Editing a nanobody against a Shimia response regulator

The target is a response regulator from an unclassified Shimia, and the sequence may represent just one of its domains.

Target sequence: MIENLMMIDDSAIEQKIYQKIVTRSEIVSNLHQFFEPERALEFMRTNRDFRADAILLDINMPRMNGFEFLEAATSEFGADFTNATVIMLTTSISERDMEKARSFEVVRAYINKPLKLDHLAMIDDLLTQDTD

Starting binder, a 122-residue nanobody: QVQLQESGGGLVQAGGSLRLSCAASGTTSSILLAGWYRQAPGKERELVASILRRGYTEYADSVKGRFTISRDNAKNTVYLQMNSLKPEDTAVYYCAVITGYFLSLDGDPDYWGQGTQVTVSS

Here is the predicted structure of the unmutated complex.
């Protein structure tokens, strides 16, 4: 069971699809969707008690990309952010992007779009490995 | 750091059954995904079935309803029950795992077994 799932992706169409998949999975308690990474940062600033169990993060977004978000959140929140699990969810098949994602300790997986039900089961398994 | 040993292969008549076992040793707590792959002569290696640590399973379309993957975490063993076997199931079957803390869905498994031959006669 994933108690708090955060999704950061600038595509309104994809965010609607994600909401349907999350609902169908029945393994996510609370979904927090942001179309702009800047708004996710502001949410975290104003809700310092909030903890996302997992963050699904797109790479290609206008003004602040997924890697810039990772850098900003790590710098600003430190352990409050790095205790979360980040999953890259992206269309990029670039080895360069995958290796860059791997370089962030907070990033646990790299998933190519589209999001599927079995990806959510995989993420739940990854989260429970950390607690077991 | 993980070693995998397959067993249970052999010769079987069409319509028969076999159960493959894969015993894992070493740093088995690091296993994220375990699976069975097969390679028939002249063909590419293909995923047959996979299982996550909590028991979520996926199957190739060609084996759905006939094969069942399972795991016994206490014994660090993964099983493939193969029922209603067909000559086209003839292949070398490999156990394989993805380990570590970073999972790429496009990545190859980190550790492989030696393979066990399954031959299904018509």
């Amino acid at each position: 069971m994933i108690e708090n799932l955060m999704m950061i992706d600038d595509s309104a169409i994809e965010q609607k699809i994600y909401q349907k998949i999350v609902t169908r999975s029945e393994i996510v308690s609370n979904l927090h969707q942001f179309f702009e990474p800047e708004r996710a940062l502001e949410f975290m600033r104003t809700n310092r008690d909030f903890r996302a169990d997992a963050i699904l993060l797109d790479i290609n977004m206008p003004r602040m990309n997924g890697f810039e978000f990772l850098e900003a959140a790590t710098s600003e929140f430190g352990a409050d952010f790095t205790n979360a699990t980040v999953i890259m969810l992206t269309t990029s098949i670039s080895e360069r992007d995958m290796e860059k994602a791997r370089s962030f300790e907070v990033v646990r997986a790299y998933i190519n779009k589209p999001l599927k039900l079995d990806h959510l089961a995989m993420i739940d398994d990854l989260l429970t490995q950390d607690t077991d | 750091q993980v070693q995998l040993q397959e067993s249970g292969g052999g010769l079987v008549q069409a319509g028969g059954s076999l159960r493959l076992s894969c015993a894992a040793s070493g740093t088995t707590s690091s296993i994220l995904l375990a699976g069975w792959y097969r390679q028939a002569p002249g063909k590419e290696r293909e995923l047959v079935a996979s299982i996550l640590r909590r028991g979520y399973t996926e199957y190739a379309d060609s084996v759905k309803g006939r094969f069942t993957i399972s795991r016994d975490n206490a014994k660090n063993t993964v099983y493939l029950q193969m029922n209603s076997l067909k000559p086209e199931d003839t292949a070398v079957y490999y156990c394989a795992v993805i380990t570590g803390y970073f999972l790429s869905l496009d990545g190859d498994p980190d550790y492989w077994g030696q393979g066990t031959q399954v031959t299904v006669s018509s």

The site spans a target helix bearing Met98 and Arg102, a strand from Ala109 to Asn112, and a second helix from Asp118 to Leu126 with its trailing loop. Numbering is sequential along each chain and follows no antibody scheme. All structures and outcomes here are computed predictions, untested by experiment. Each round edits the parent sequence, the best binder so far, and is compared with it.

1. The binder receives serine in place of Leu52, histidine in place of Arg54 and isoleucine in place of Tyr56. In this CDR2 loop, Leu52 rests on target Ala121, Met122 and Asp125, Arg54 forms a salt bridge with Asp124, and Tyr56 covers Asp118 and Ala121. The variant is inferior by the score and has no reliable binding pose. Shrinking three side chains probably leaves the helix poorly covered.

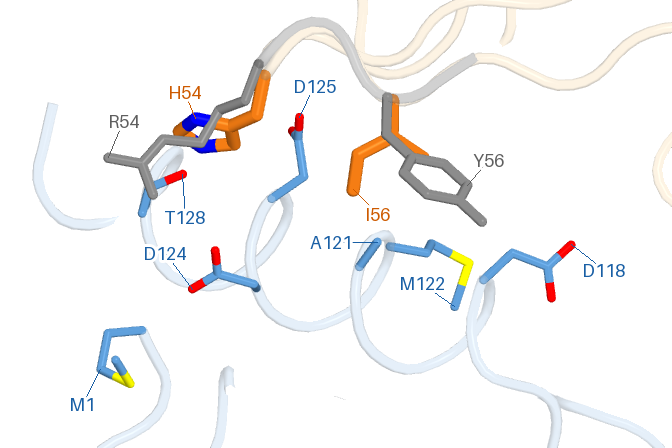
Histidine 54 and isoleucine 56 overlaid on the parent pose near target Asp118, Ala121 and Asp124, with old side chains gray, new ones orange and target residues blue. These views use one predicted model apiece and draw its polar contacts as dashes; a bond that most other predictions lack is treated as absent in the text.

2. Threonine goes in place of Ser30, which grazes target Gln129, and valine in place of Tyr56, which lies against Asp118 and Ala121. By the score the pair is inferior, and its placement is uncertain. Loss of the tyrosine ring is the likelier cause, since Ser30 contributes little contact.

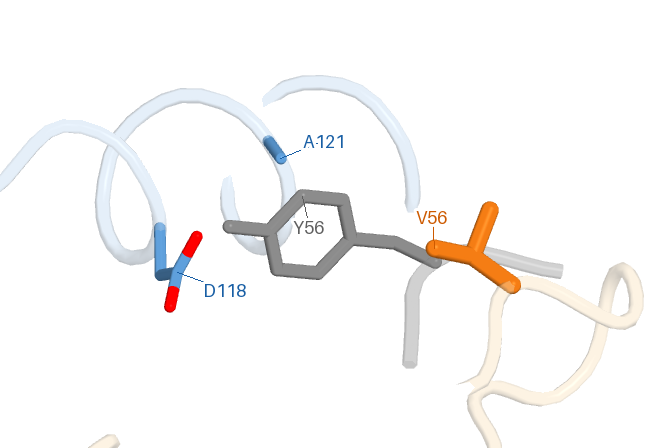
Valine in place of binder Tyr56, beside target Asp118 and Ala121.

3. This round puts arginine in place of Leu32, a CDR1 residue touching target Leu126, and glycine in place of Ser104, which only brushes Met98 and Tyr110. The result is inferior by the score, with no dependable pose. A charge may suit the leucine neighbour badly, or glycine may loosen CDR3.

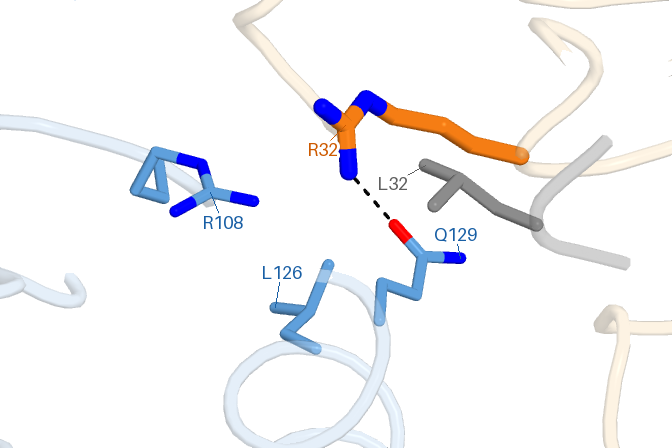
Arginine in place of binder Leu32, near target Arg108, Leu126 and Gln129.

4. The edits are leucine in place of Arg53, aspartate in place of Phe102 and serine in place of Leu105. Arg53 forms a salt bridge with target Asp125, Phe102 sits among Met98, Ala101, Arg102, Val107, Ala109 and Tyr110, and Leu105 meets Ile111 and Met122. The score rates the variant inferior, and no convincing complex emerges. Removing a charge pair while making two nonpolar contacts polar offers several plausible causes.

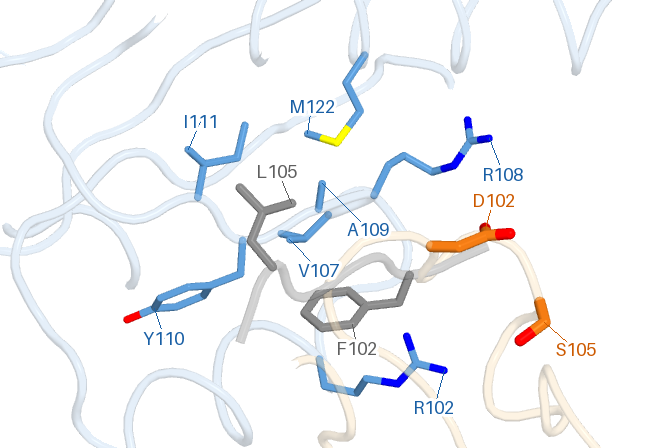
Aspartate 102 and serine 105 of the binder, with target Val107, Tyr110, Ile111 and Met122.

5. CDR3 takes phenylalanine in place of Tyr101, which leans on target Arg108 and hydrogen-bonds to it through the backbone, and threonine in place of Phe102, which occupies the pocket between helix and strand. This variant is inferior by the score and cannot be placed with confidence. The first edit removes only a hydroxyl, so suspicion falls on the small, polar threonine.

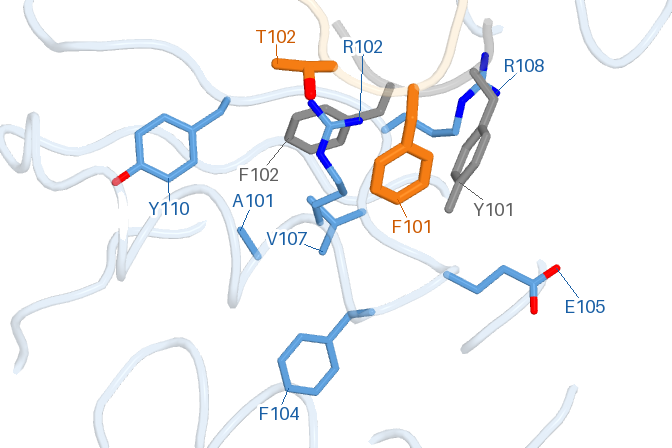
Phenylalanine 101 and threonine 102 overlaid on the parent pose, near target Ala101, Arg108 and Tyr110.

6. Arginine is tried in place of Tyr101, the neighbour of target Arg108, with valine in place of Leu103, which touches Ala109 and Met122 and pairs its backbone with Arg108 and Tyr110. The score is essentially level, so the parent sequence stays. Arg101 hydrogen-bonds to the backbone of target Glu105 and Val107, while Val103 loses Met122 but keeps the pairing. These main-chain bonds probably explain the tolerance, as they depend little on the side chain.

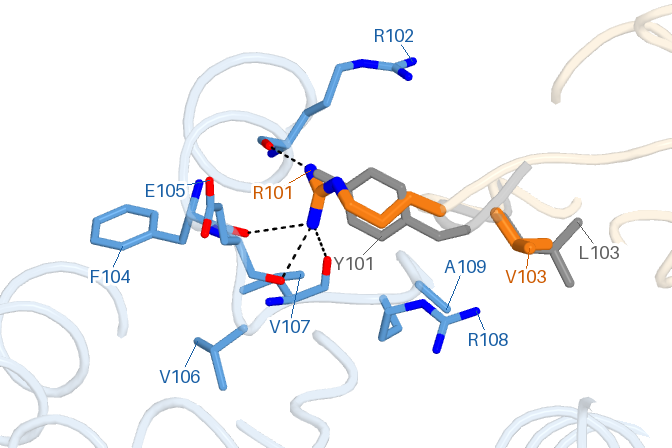
Arginine 101 and valine 103 of the binder, with target Glu105, Val107, Arg108 and Ala109.

7. The sole edit is tyrosine in place of Arg54, which bridges to target Asp124 and lies against Asp125 and Thr128. It is superior by the score and is carried forward. Tyr54 retains a backbone hydrogen bond to Asp125, rests on Thr128 and Gln129, and hydrogen-bonds to Asp132. A broad ring with a polar tip seems to suit the target's tail well enough to outweigh the lost salt bridge.

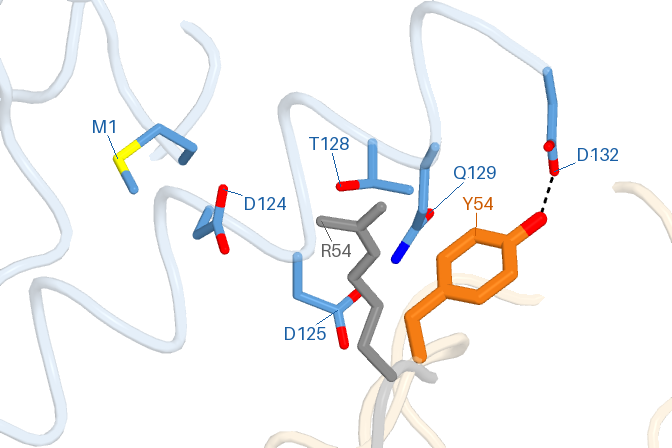
Tyrosine in place of binder Arg54, among target Asp124, Asp125, Thr128, Gln129 and Asp132.

8. The binder gains isoleucine in place of Phe102, the pocket residue beside target Met98 and Tyr110, and asparagine in place of Asp106, which scarcely reaches Asn112. The outcome is far inferior by the score, without a trustworthy pose. Isoleucine may fill the pocket less well in this parent, although the two edits cannot be separated.

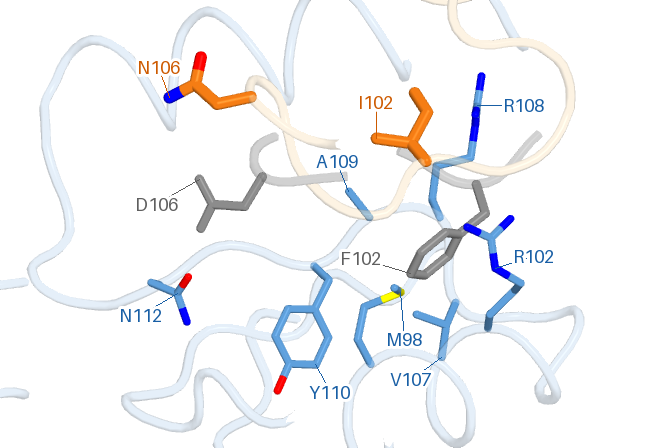
Isoleucine 102 and asparagine 106 overlaid on the parent pose, near target Met98, Tyr110 and Asn112.

9. Arginine in place of Ser30, which has no consistent target contact, accompanies valine in place of Leu103, which pairs with the target strand and touches Ala109, Met122 and Leu126. By the score this is far inferior, and the pose is unresolved. Valine was tolerated in round 6, so the arginine or the changed background may be responsible; the contacts do not say which.

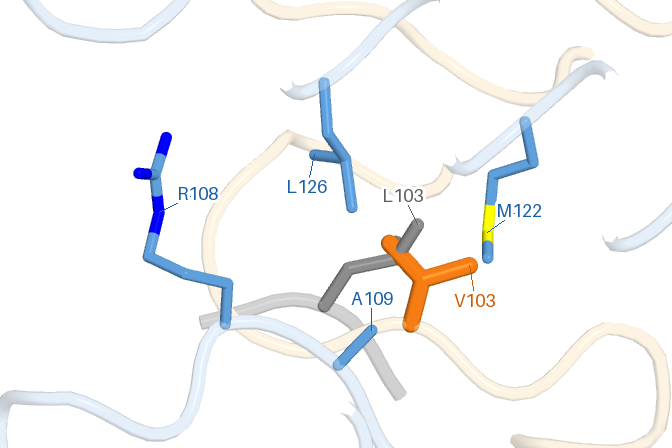
Valine in place of binder Leu103, near target Ala109, Met122 and Leu126.

10. The edits are phenylalanine in place of Leu32, lysine in place of Glu58 and valine in place of Leu103. Leu32 now only skims target Arg108, Leu126 and Gln129, Glu58 has no stable partner, and Leu103 lies along the strand and against Met122. The variant is far superior by the score and becomes the parent sequence. Phe32 covers target Met122, Asp125 and Leu126, Lys58 forms a salt bridge with Asp118, and Val103 keeps the backbone pairing. Binder Arg53 also regains its bonds to Asp125, while Tyr54 loses Asp132. The ring may take over the Met122 contact that valine gives up, and lysine complements an acidic neighbour, but no edit can be credited alone.

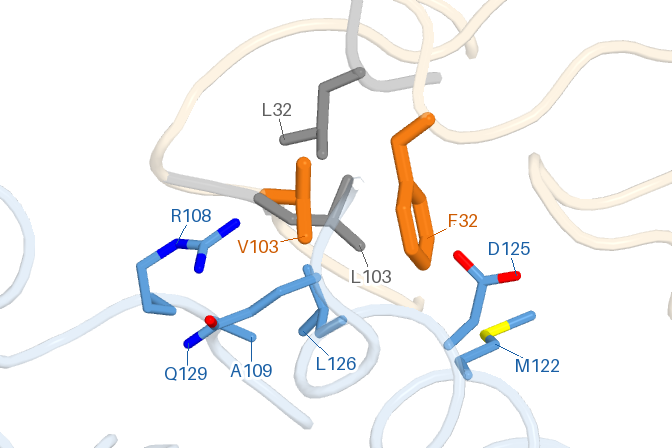
Phenylalanine 32 and valine 103 of the binder, with target Ala109, Met122, Asp125 and Leu126.

11. Methionine enters in place of Leu52, which touches target Met122 and Asp125, and proline in place of Leu105, which contacts Ala109, Ile111 and Met122 and shares a backbone hydrogen bond with Tyr110. The pair proves far inferior by the score, leaving no credible pose. Proline lacks an amide hydrogen and restricts the backbone, so it may disrupt the strand pairing; methionine could also contribute.

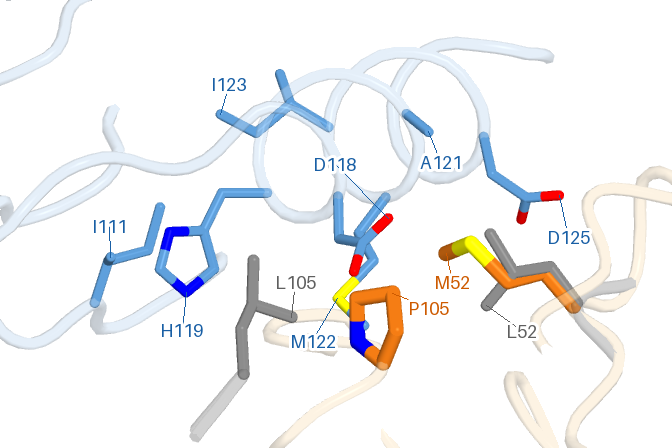
Methionine 52 and proline 105 overlaid on the parent pose, near target Ile111, Met122 and Asp125.

12. Isoleucine in place of Phe102 and asparagine in place of Asp106 are tried on the current parent. Phe102 still occupies its pocket, and Asp106 now hydrogen-bonds to target His119 and the backbone of Asn112. The variant is superior by the score, and both edits are kept. Ile102 preserves the pocket contacts and adds Arg108, while Asn106 gives up His119, keeps the Asn112 bond and settles against Ile111. The contrast with round 8 suggests that the edits of round 10 provide a setting in which this pair fits.

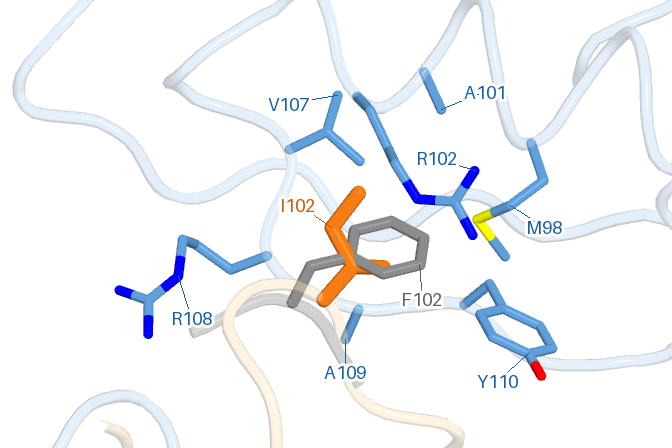
Isoleucine in place of binder Phe102, among target Met98, Ala101, Val107, Arg108 and Tyr110.

13. CDR2 receives arginine in place of Leu52, lysine in place of Arg53 and arginine in place of Tyr54. Leu52 touches target Met122 and Asp125, Arg53 bridges to Asp125 and bonds to the backbone there and at Leu126 and Thr128, and Tyr54 meets Thr128 and Asp130. The score finds the variant inferior. New salt bridges link Arg52 to target Asp125, Lys53 to Asp130, and Arg54 to Asp124 and Asp125. However, the backbone bonds at position 53 vanish, as does the bridge from binder Lys58 to Asp118. Extra charge pairs apparently cannot replace that network.

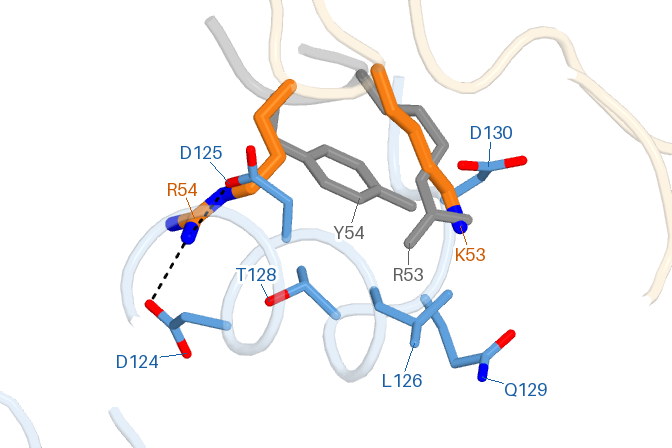
Lysine 53 and arginine 54 of the binder, with target Asp124, Asp125, Thr128 and Asp130.

14. This round combines tyrosine in place of Phe32, leucine in place of Tyr56 and aspartate in place of Val103. Phe32 covers target Met122, Asp125 and Leu126, Tyr56 hydrogen-bonds to Asp118 and touches Ala121, and Val103 lies on Ala109. The combination is far inferior by the score and yields no reliable pose. Each edit is suspect, since two bring polar groups to largely nonpolar surface and the other removes a hydrogen bond.

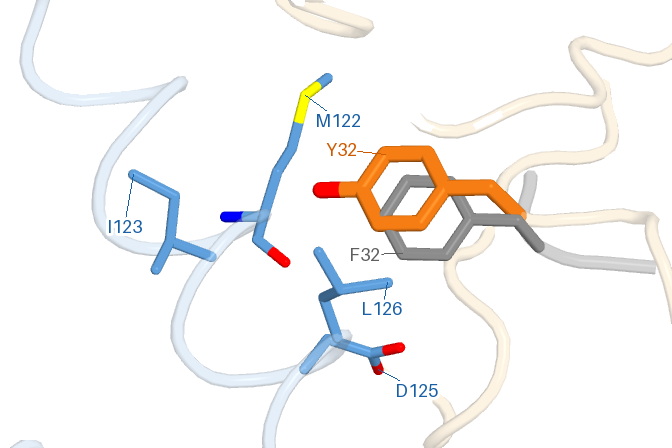
Tyrosine in place of binder Phe32, overlaid on the parent pose near target Met122, Asp125 and Leu126.

15. The only edit is arginine in place of Tyr101, which rests on target Glu105 and Arg108 and hydrogen-bonds to both. The two sequences are comparable by the score, and the parent is retained. Arg101 bonds instead to the backbone of target Arg102 and Val107, suggesting an even exchange of polar contacts.

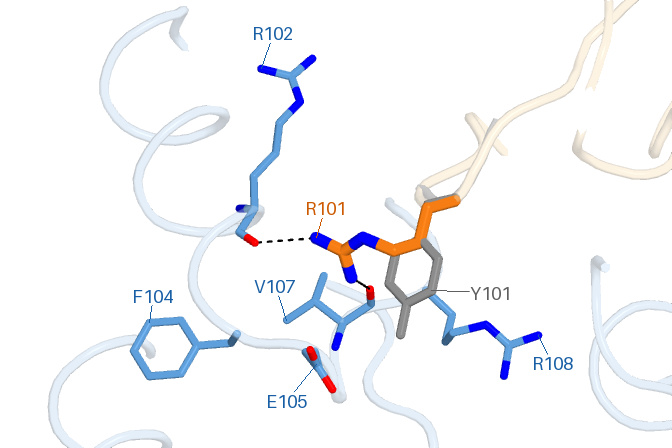
Arginine in place of binder Tyr101, near target Arg102, Glu105, Val107 and Arg108.

16. Isoleucine stands in place of Tyr56, the partner of target Asp118 and Ala121. By the score it is far inferior, with no well-defined pose. This single edit isolates the position, where an aliphatic side chain probably lacks both the ring's reach and the hydroxyl needed for Asp118.

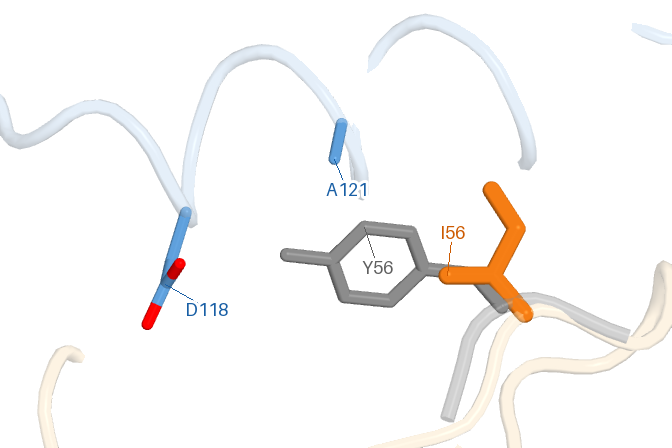
Isoleucine in place of binder Tyr56, overlaid on the parent pose beside target Asp118 and Ala121.

17. Alanine is put in place of Leu52, which sits against target Met122 and Asp125. The variant is far inferior by the score, and its position on the target is uncertain. A methyl group presumably leaves a gap against the helix.

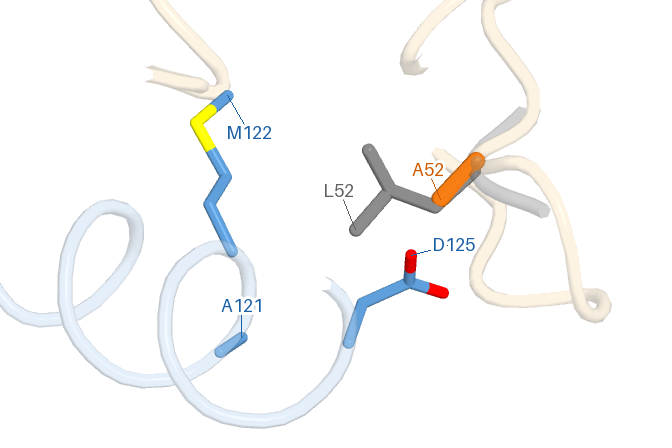
Alanine in place of binder Leu52, overlaid on the parent pose near target Ala121, Met122 and Asp125.

The best design is that of round 12, carrying Phe32, Tyr54, Lys58, Ile102, Val103 and Asn106. It is far superior to the starting binder by the score, although its predicted interface is only moderately confident.

Final sequence: QVQLQESGGGLVQAGGSLRLSCAASGTTSSIFLAGWYRQAPGKERELVASILRYGYTKYADSVKGRFTISRDNAKNTVYLQMNSLKPEDTAVYYCAVITGYIVSLNGDPDYWGQGTQVTVSS

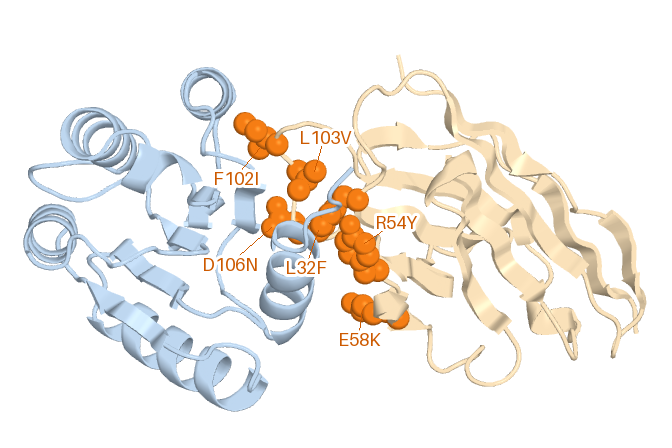
The final complex, with the target pale blue, the binder pale orange and the side chains that differ from the start as orange spheres.

The predictions favor a binder whose CDR3 pairs with the target strand through the backbone of positions 103 and 105, flanked by nonpolar side chains. Position 102 suits isoleucine or phenylalanine, depending on the background, in the pocket by target Met98 and Tyr110. Binder Val103 and Leu105 cover the strand, Asn106 meets target Asn112, and position 101 accepts tyrosine or arginine. On the target's second helix, the predictions favor binder Phe32 and Leu52 over Met122, Tyr56 and Lys58 at Asp118, and Arg53 at Asp125, with Tyr54 along the tail.

The clearest things to avoid are alanine at binder position 52 and isoleucine at 56, each unfavorable alone. Evidence from combined edits also argues against polar residues at 102, aspartate at 103, serine or proline at 105, and trading the hydrogen bonds of Arg53 for more salt bridges.